Biochemist: The target is an N-acetyltransferase from Actinomycetes: MVEPRSVRLVRRAGVGDLDACASALGDAFADYPWTRWTVDARAHRRRIEDLQGLALERLGLPFGQVWVGTVGRAVECAAIWMHSTVAIPATVLDAIAAEQRALEGDRHAASQAAEAVVAPLRPEVAHWYLGAVGTRPRSQRLGLAGAVLAPGLDAADSSRTPTFLETSSESNVAFYESLGFEVAGEVALPDGGPHVWAMLRAPR

The starting design is an 81-residue minibinder: NDDDDFRFLKRLARRLVARGRARAKTEDAKPTLEVERRGGFYHFTIRVRGRELLVRLNYRALPLEIILRYMEQLFEAFVAR

Here is the predicted structure of the unmutated complex.
């Protein structure tokens, strides 16, 4: 095969995919309103990749569901799903918070303030939370994000479970609407912060 | 019904503004809060100290209890800064 890119696969990620998923999500969020606002500009791309790696290693892989889209053998898109009712030990959450603070660096206070505005919009009813989905820029516009999201959305429909996400990209709002999400809330973060859309999808 | 919910929300908004104005130490620290119902959303505009915060909440997708709680929390936090 001379063109491995032409072979596309969506599959569940395992622990062996950690580095590739973190890299793909790092690329996807390297120039993104939320990460520009919440993550230290010094070594920005590396901090973002490490934050995604933290979420994958400590949350998504052990307690959630991670899906990948590949082109050939290369991971080009990843999605992290967490069920809202999953029990995560407090010691795990405390350790994550400490590592996240260190990675956010001089933007930690801004990150905490942004989270305080956005978090209350999350549903109180049981739901699947899409914590992240991202496609490497080189593989965008290939329908890969939609394909990677399909298994999680199908599972949510089968279990009659709503799904929820937040995005700070206006162009992504239309994409998520095409998948059945609707805007539940919208806020422009104060002091020049990004615009955030909270989106909810009823099961089909 | 939606009309009753909107009237209740407006009463909450008036109470929040009154509280914020009573606490203000300067004229520019006196907040305003505009609430409109348009297109399936409540539109909130909070102004204080020359700053503005715009929020839209889908009242068909969110329970009234969530909308009221979020509005109060955000108003108090924004006015205090």
């Amino acid at each position: 095969m001379v063109e491995p890119r032409s072979v596309r696969l969506v599959r569940r990620a395992g622990v062996g995919d950690l580095d590739a998923c973190a890299s793909a999500l790092g690329d996807a969020f390297a120039d993104y309103p939320w990460t520009r606002w919440t993550v230290d500009a010094r070594a920005h791309r590396r901090r973002i990749e490490d934050l995604q790696g933290l979420a994958l290693e400590r949350l998504g892989l052990p307690f959630g569901q991670v899906w990948v889209g590949t082109v050939g053998r290369a991971v080009e898109c990843a999605a992290i799903w967490m069920h809202s009712t999953v029990a995560i030990p407090a010691t795990v959450l405390d350790a994550i918070a400490a590592e996240q603070r260190a990675l956010e660096g001089d933007r930690h206070a801004a990150s905490q303030a942004a989270e305080a505005v956005v978090a209350p919009l999350r549903p109180e009813v049981a739901h699947w939370y899409l914590g992240a989905v991202g496609t490497r820029p080189r593989s965008q516009r290939l329908g890969l994000a939609g394909a990677v999201l399909a298994p999680g959305l199908d599972a949510a429909d089968s279990s009659r479970t709503p799904t929820f996400l937040e995005t700070s990209s206006e162009s992504n709002v239309a994409f998520y609407e095409s998948l059945g999400f609707e805007v539940a809330g919208e806020v422009a973060l104060p002091d020049g912060g990004p615009h955030v859309w909270a989106m909810l999808r009823a099961p089909r | 019904n939606d009309d009753d919910d909107f009237r209740f929300l407006k009463r909450l908004a008036r109470r929040l503004v009154a509280r914020g104005r009573a606490r203000a130490k300067t004229e520019d620290a006196k907040p305003t809060l505009e609430v409109e119902r348009r297109g399936g959303f409540y539109h909130f505009t909070i102004r204080v100290r020359g700053r503005e915060l715009l929020v839209r909440l889908n009242y068909r997708a969110l329970p009234l209890e969530i909308i009221l709680r979020y509005m109060e929390q955000l108003f108090e936090a924004f006015v205090a800064r």

Where does it sit?

Structural biologist: Its third strand runs along target strand residues E182 to A188, which lead into a loop carrying P190 and D191. Its second helix faces the target's helical V117, P120 and L121, and nearby E124. All structures and binding outcomes here are predictions rather than measurements.

Biochemist: Call the best design so far the parent. Binder R56 forms a salt bridge with target E186. Is R56→V better, worse or the same?

Structural biologist: Far worse, by prediction. Valine keeps the backbone hydrogen bond and packing with E186 but cannot pair with its charge, probably the main cost. Binder F41 also loses touch with target V183.

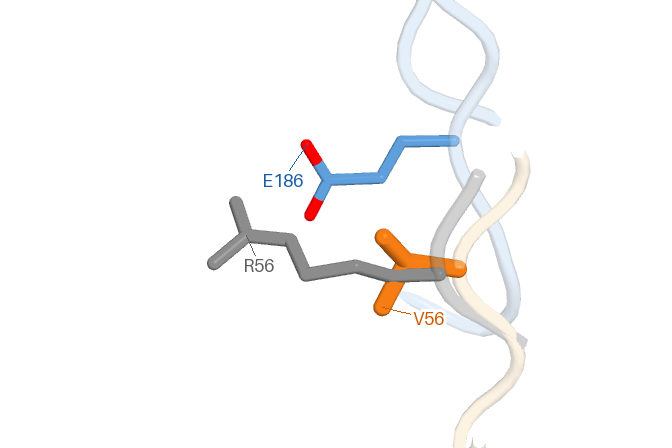
R56→V beside target E186, with the old side chain gray, the new one orange and target residues blue. Throughout, dashed lines are the polar contacts of just the one model drawn; the text follows the consensus of the predictions, so the two can differ.

Biochemist: Binder F41 rests on target V183, and binder R81 grazes target P190. What do F41→W and R81→S together do to affinity?

Structural biologist: Predicted affinity holds about steady, so the parent stays. Tryptophan still lies against V183, apparently gaining little from its larger ring, and serine makes no lasting contact.

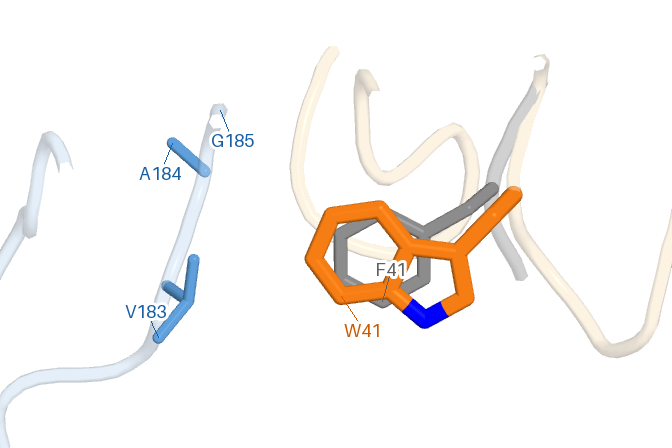
F41→W with target V183, A184 and G185.

Biochemist: A61, in a binder loop, touches target E182. How does the A61→L mutant bind?

Structural biologist: More tightly in the model, and it becomes the parent. Leucine reaches target A184 as well as E182, and binder L57 now meets target L121. The longer side chain probably fills space that alanine leaves open.

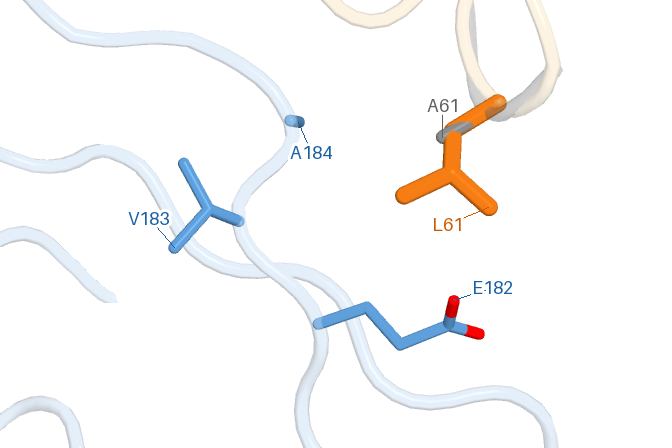
A61→L with target E182, V183 and A184.

Biochemist: Binder N58 hydrogen-bonds to the backbone of target V183 and A184. Following N58→F, how does binding compare?

Structural biologist: It is predicted to be far worse. The backbone pairing and packing with A184 survive, but phenylalanine cannot make the side-chain bond to V183. That bond seems to matter more than the packing gained elsewhere, on target A188 and L200.

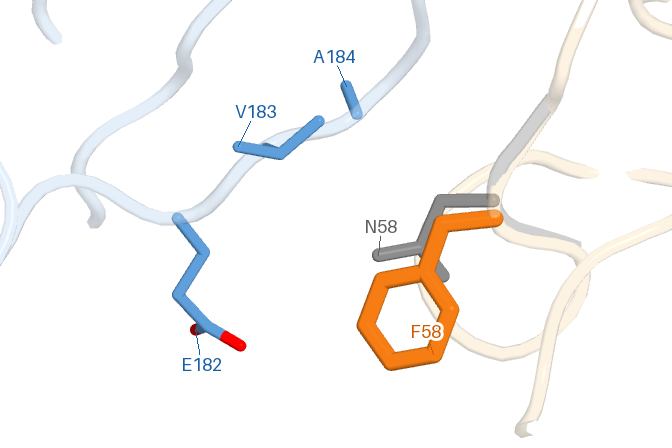
N58→F with target E182, V183 and A184.

Biochemist: R69, on the binder's second helix, forms a salt bridge with target E124. Is R69→W better, worse or the same?

Structural biologist: Worse, as computed. Tryptophan leans on target P120 instead, and binder L57 leaves target L121. The new nonpolar contact apparently cannot repay the lost charge pair.

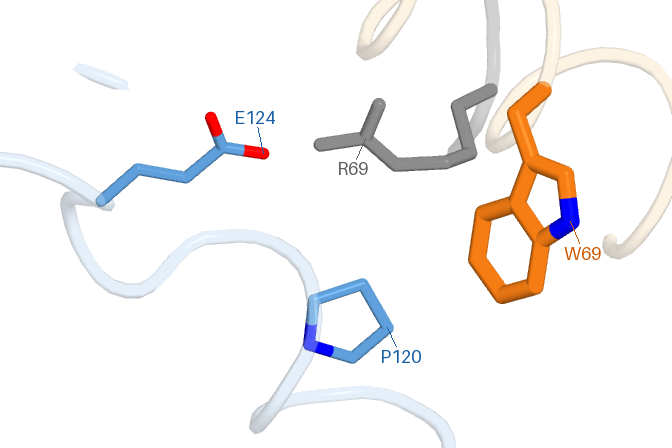
R69→W with target P120 and E124.

Biochemist: Binder E65 has no stable target contact. What happens to affinity with E65→K?

Structural biologist: Predicted affinity hardly moves. Lysine finds no partner either, which may be why reversing the charge matters so little.

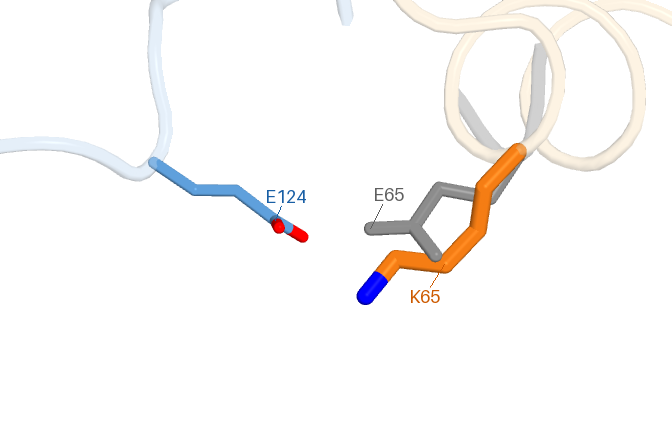
E65→K with target E124.

Biochemist: Binder F41 sits on target V183, while binder Q73 brushes target P120. How does a mutant with F41→N and Q73→V bind?

Structural biologist: More weakly than the parent, the prediction says. Neither new residue holds a contact, though binder L53 picks up target P190. Losing the ring over V183 is a plausible cause, but the two changes aren't separated.

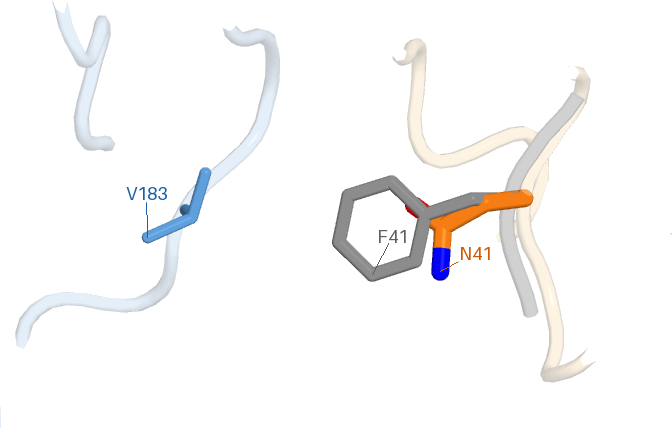
F41→N with target V183.

Biochemist: Binder loop residue L62 lies against target A184. Following L62→R, how does the binder compare?

Structural biologist: It is expected to bind worse. Arginine hydrogen-bonds to the backbone of target L121 but gives up A184. Binder L57 also loses L121, while binder L54 gains target A188. I infer that nonpolar packing suits position 62 better than a long, charged side chain.

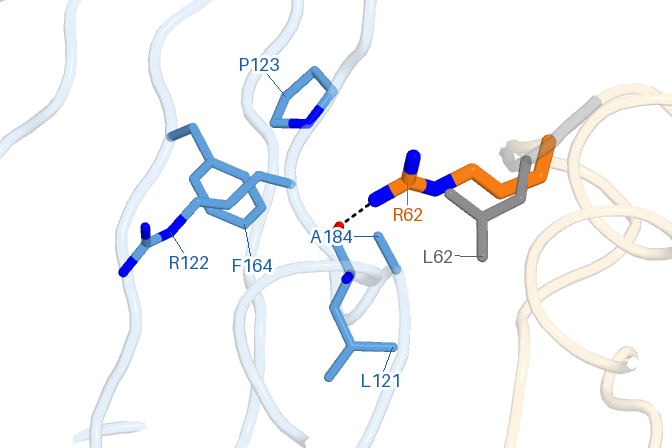
L62→R with target L121, R122, P123, F164 and A184.

Biochemist: Binder R51 makes a salt bridge to target D191, and binder L61 covers target E182 and A184. Is R51→N with L61→A better, worse or the same?

Structural biologist: Worse, in the model. Asparagine loses the bridge, and alanine touches only A184. The earlier comparison at 61 suggests that removing leucine contributes, leaving the bridge's share unknown.

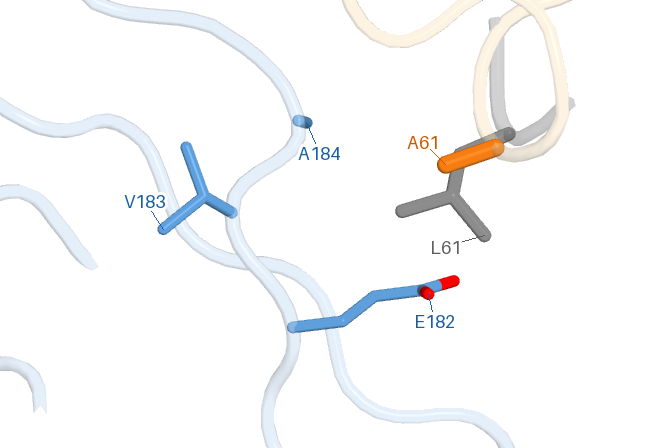
L61→A with target E182, V183 and A184.

Biochemist: Binder L54 pairs backbone to backbone with target A188. Describe the effect of L54→E on affinity.

Structural biologist: Predicted affinity stays about level, although binder L57 slips off target L121. Glutamate keeps the hydrogen bond, so this position probably works mainly through its backbone.

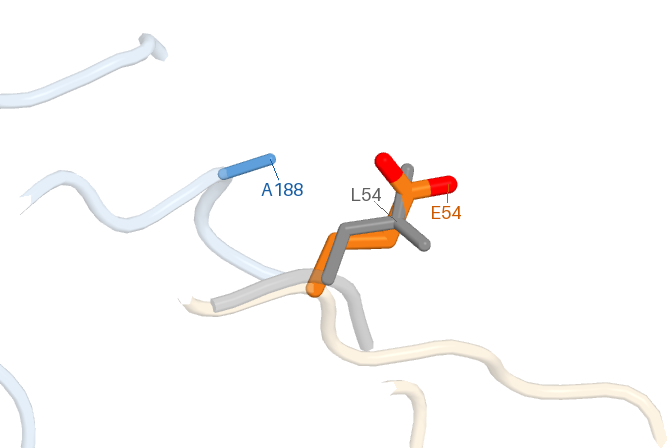
L54→E with target A188.

Biochemist: Binder L62 and F78 contact target A184 and P190, respectively. How does the mutant carrying L62→I and F78→Y bind?

Structural biologist: Much as the parent does, by prediction, so neither change is kept. Each new residue retains the old partner, as one might expect when chain replaces chain and ring replaces ring.

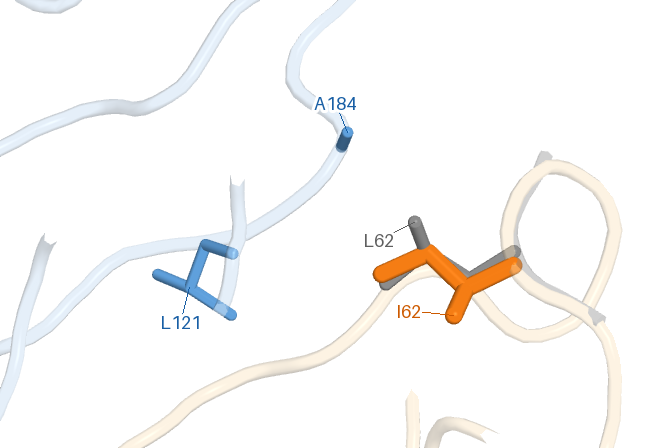
L62→I with target L121 and A184.

Biochemist: Binder L74 presses on target V117, and in this parent binder R81 just reaches target D191. Following L74→V and R81→S, how does binding compare?

Structural biologist: Predicted binding is better, and both changes carry forward. Valine keeps V117, which binder L53 now also reaches, while serine has no steady contact and binder L57 loses target L121. A smaller residue at 74 may let its neighbors settle closer. R81→S appeared in a neutral pair earlier, which hints at valine, but neither change is tested alone.

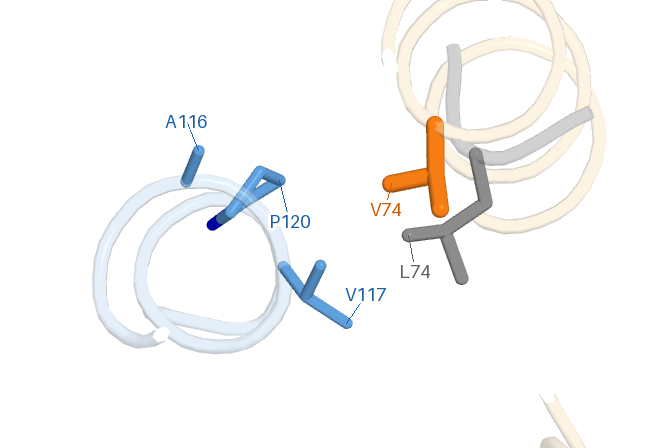
L74→V with target A116, V117 and P120.

Biochemist: Binder Y70 hydrogen-bonds to the backbone of target V117 and lies across P120 and L121. Is Y70→M better, worse or the same?

Structural biologist: Better, as computed, making it the parent. Methionine keeps only L121. However, binder L53 gains target V187 and L189, and binder R51 gains target P190, while binder V55 and V74 release target V187 and V117. Perhaps a flexible chain lets the surrounding interface fit well enough to outweigh the lost hydrogen bond.

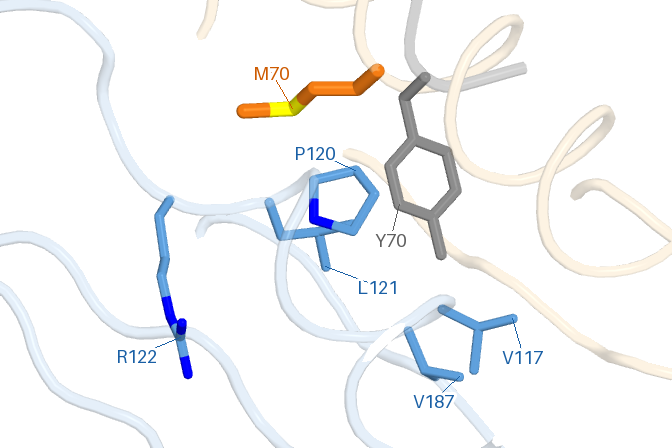
Y70→M with target V117, P120, L121, R122 and V187.

Biochemist: Binder Q73 now rests on target P120, and binder E76 has no regular target partner. What do Q73→L and E76→R do to affinity?

Structural biologist: Predicted affinity is essentially unchanged, and the parent stays. Leucine touches the same proline, seemingly no more usefully than glutamine, and arginine remains unengaged.

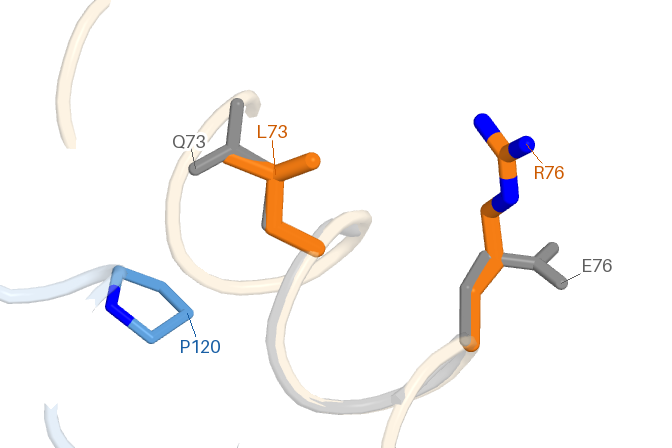
Q73→L and E76→R with target P120.

Biochemist: Binder M70 contacts target L121. How does the M70→F mutant bind?

Structural biologist: More weakly, in the model. Phenylalanine touches both P120 and L121, but binder L57 loses its hold on L121. Since tyrosine also ranks below methionine, a rigid ring probably fits this spot less well.

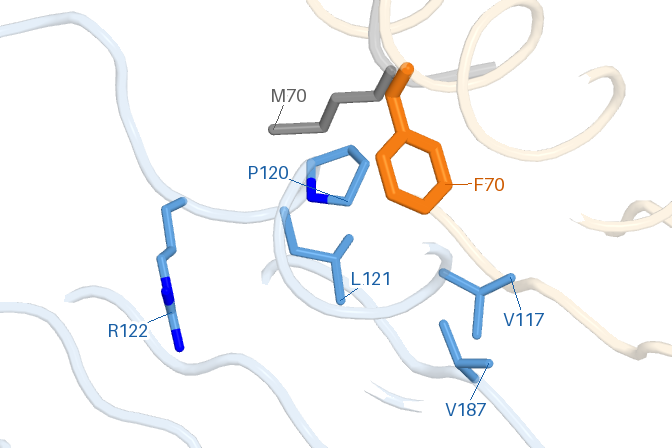
M70→F with target V117, P120, L121, R122 and V187.

Biochemist: Which design ranks highest overall?

Structural biologist: The one carrying A61→L, Y70→M, L74→V and R81→S, predicted to bind far better than the start: NDDDDFRFLKRLARRLVARGRARAKTEDAKPTLEVERRGGFYHFTIRVRGRELLVRLNYRLLPLEIILRMMEQVFEAFVAS

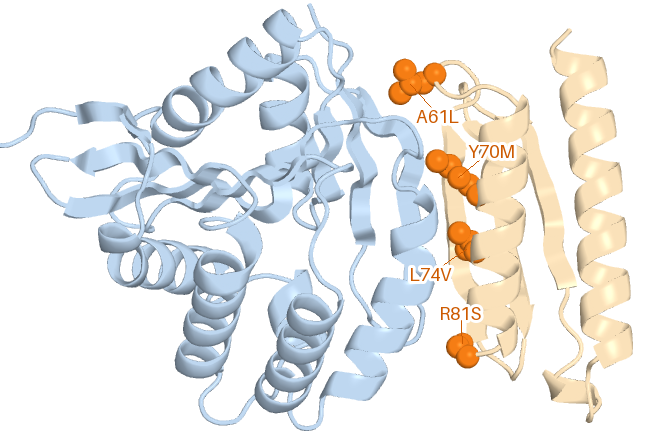
The whole final complex, with the target pale blue, the binder pale orange and side chains that differ from the start as orange spheres.

Biochemist: So what does this target want from a binder?

Structural biologist: The predictions favor a strand whose backbone at binder positions 54, 56 and 58 pairs with target A188, E186 and A184. Specific polar side chains support it: binder N58 for the backbone of target V183, and binder R56 and R69 for target E186 and E124. Binder R51 opposite target D191 may help too, though the evidence is less direct.

Around these, they favor nonpolar packing of suitable size. On the binder, that means leucine at 61 and leucine or isoleucine at 62, over target A184, and methionine at 70 against target L121. Less certainly, it means valine at 74 by the target helix and an aromatic ring at 41 over target V183.

They disfavor trading the polar residues at 56, 58 or 69 for hydrophobic ones, shrinking 61, or placing arginine at 62 or a ring at 70. The side chains at 54 and 65 appear more tolerant.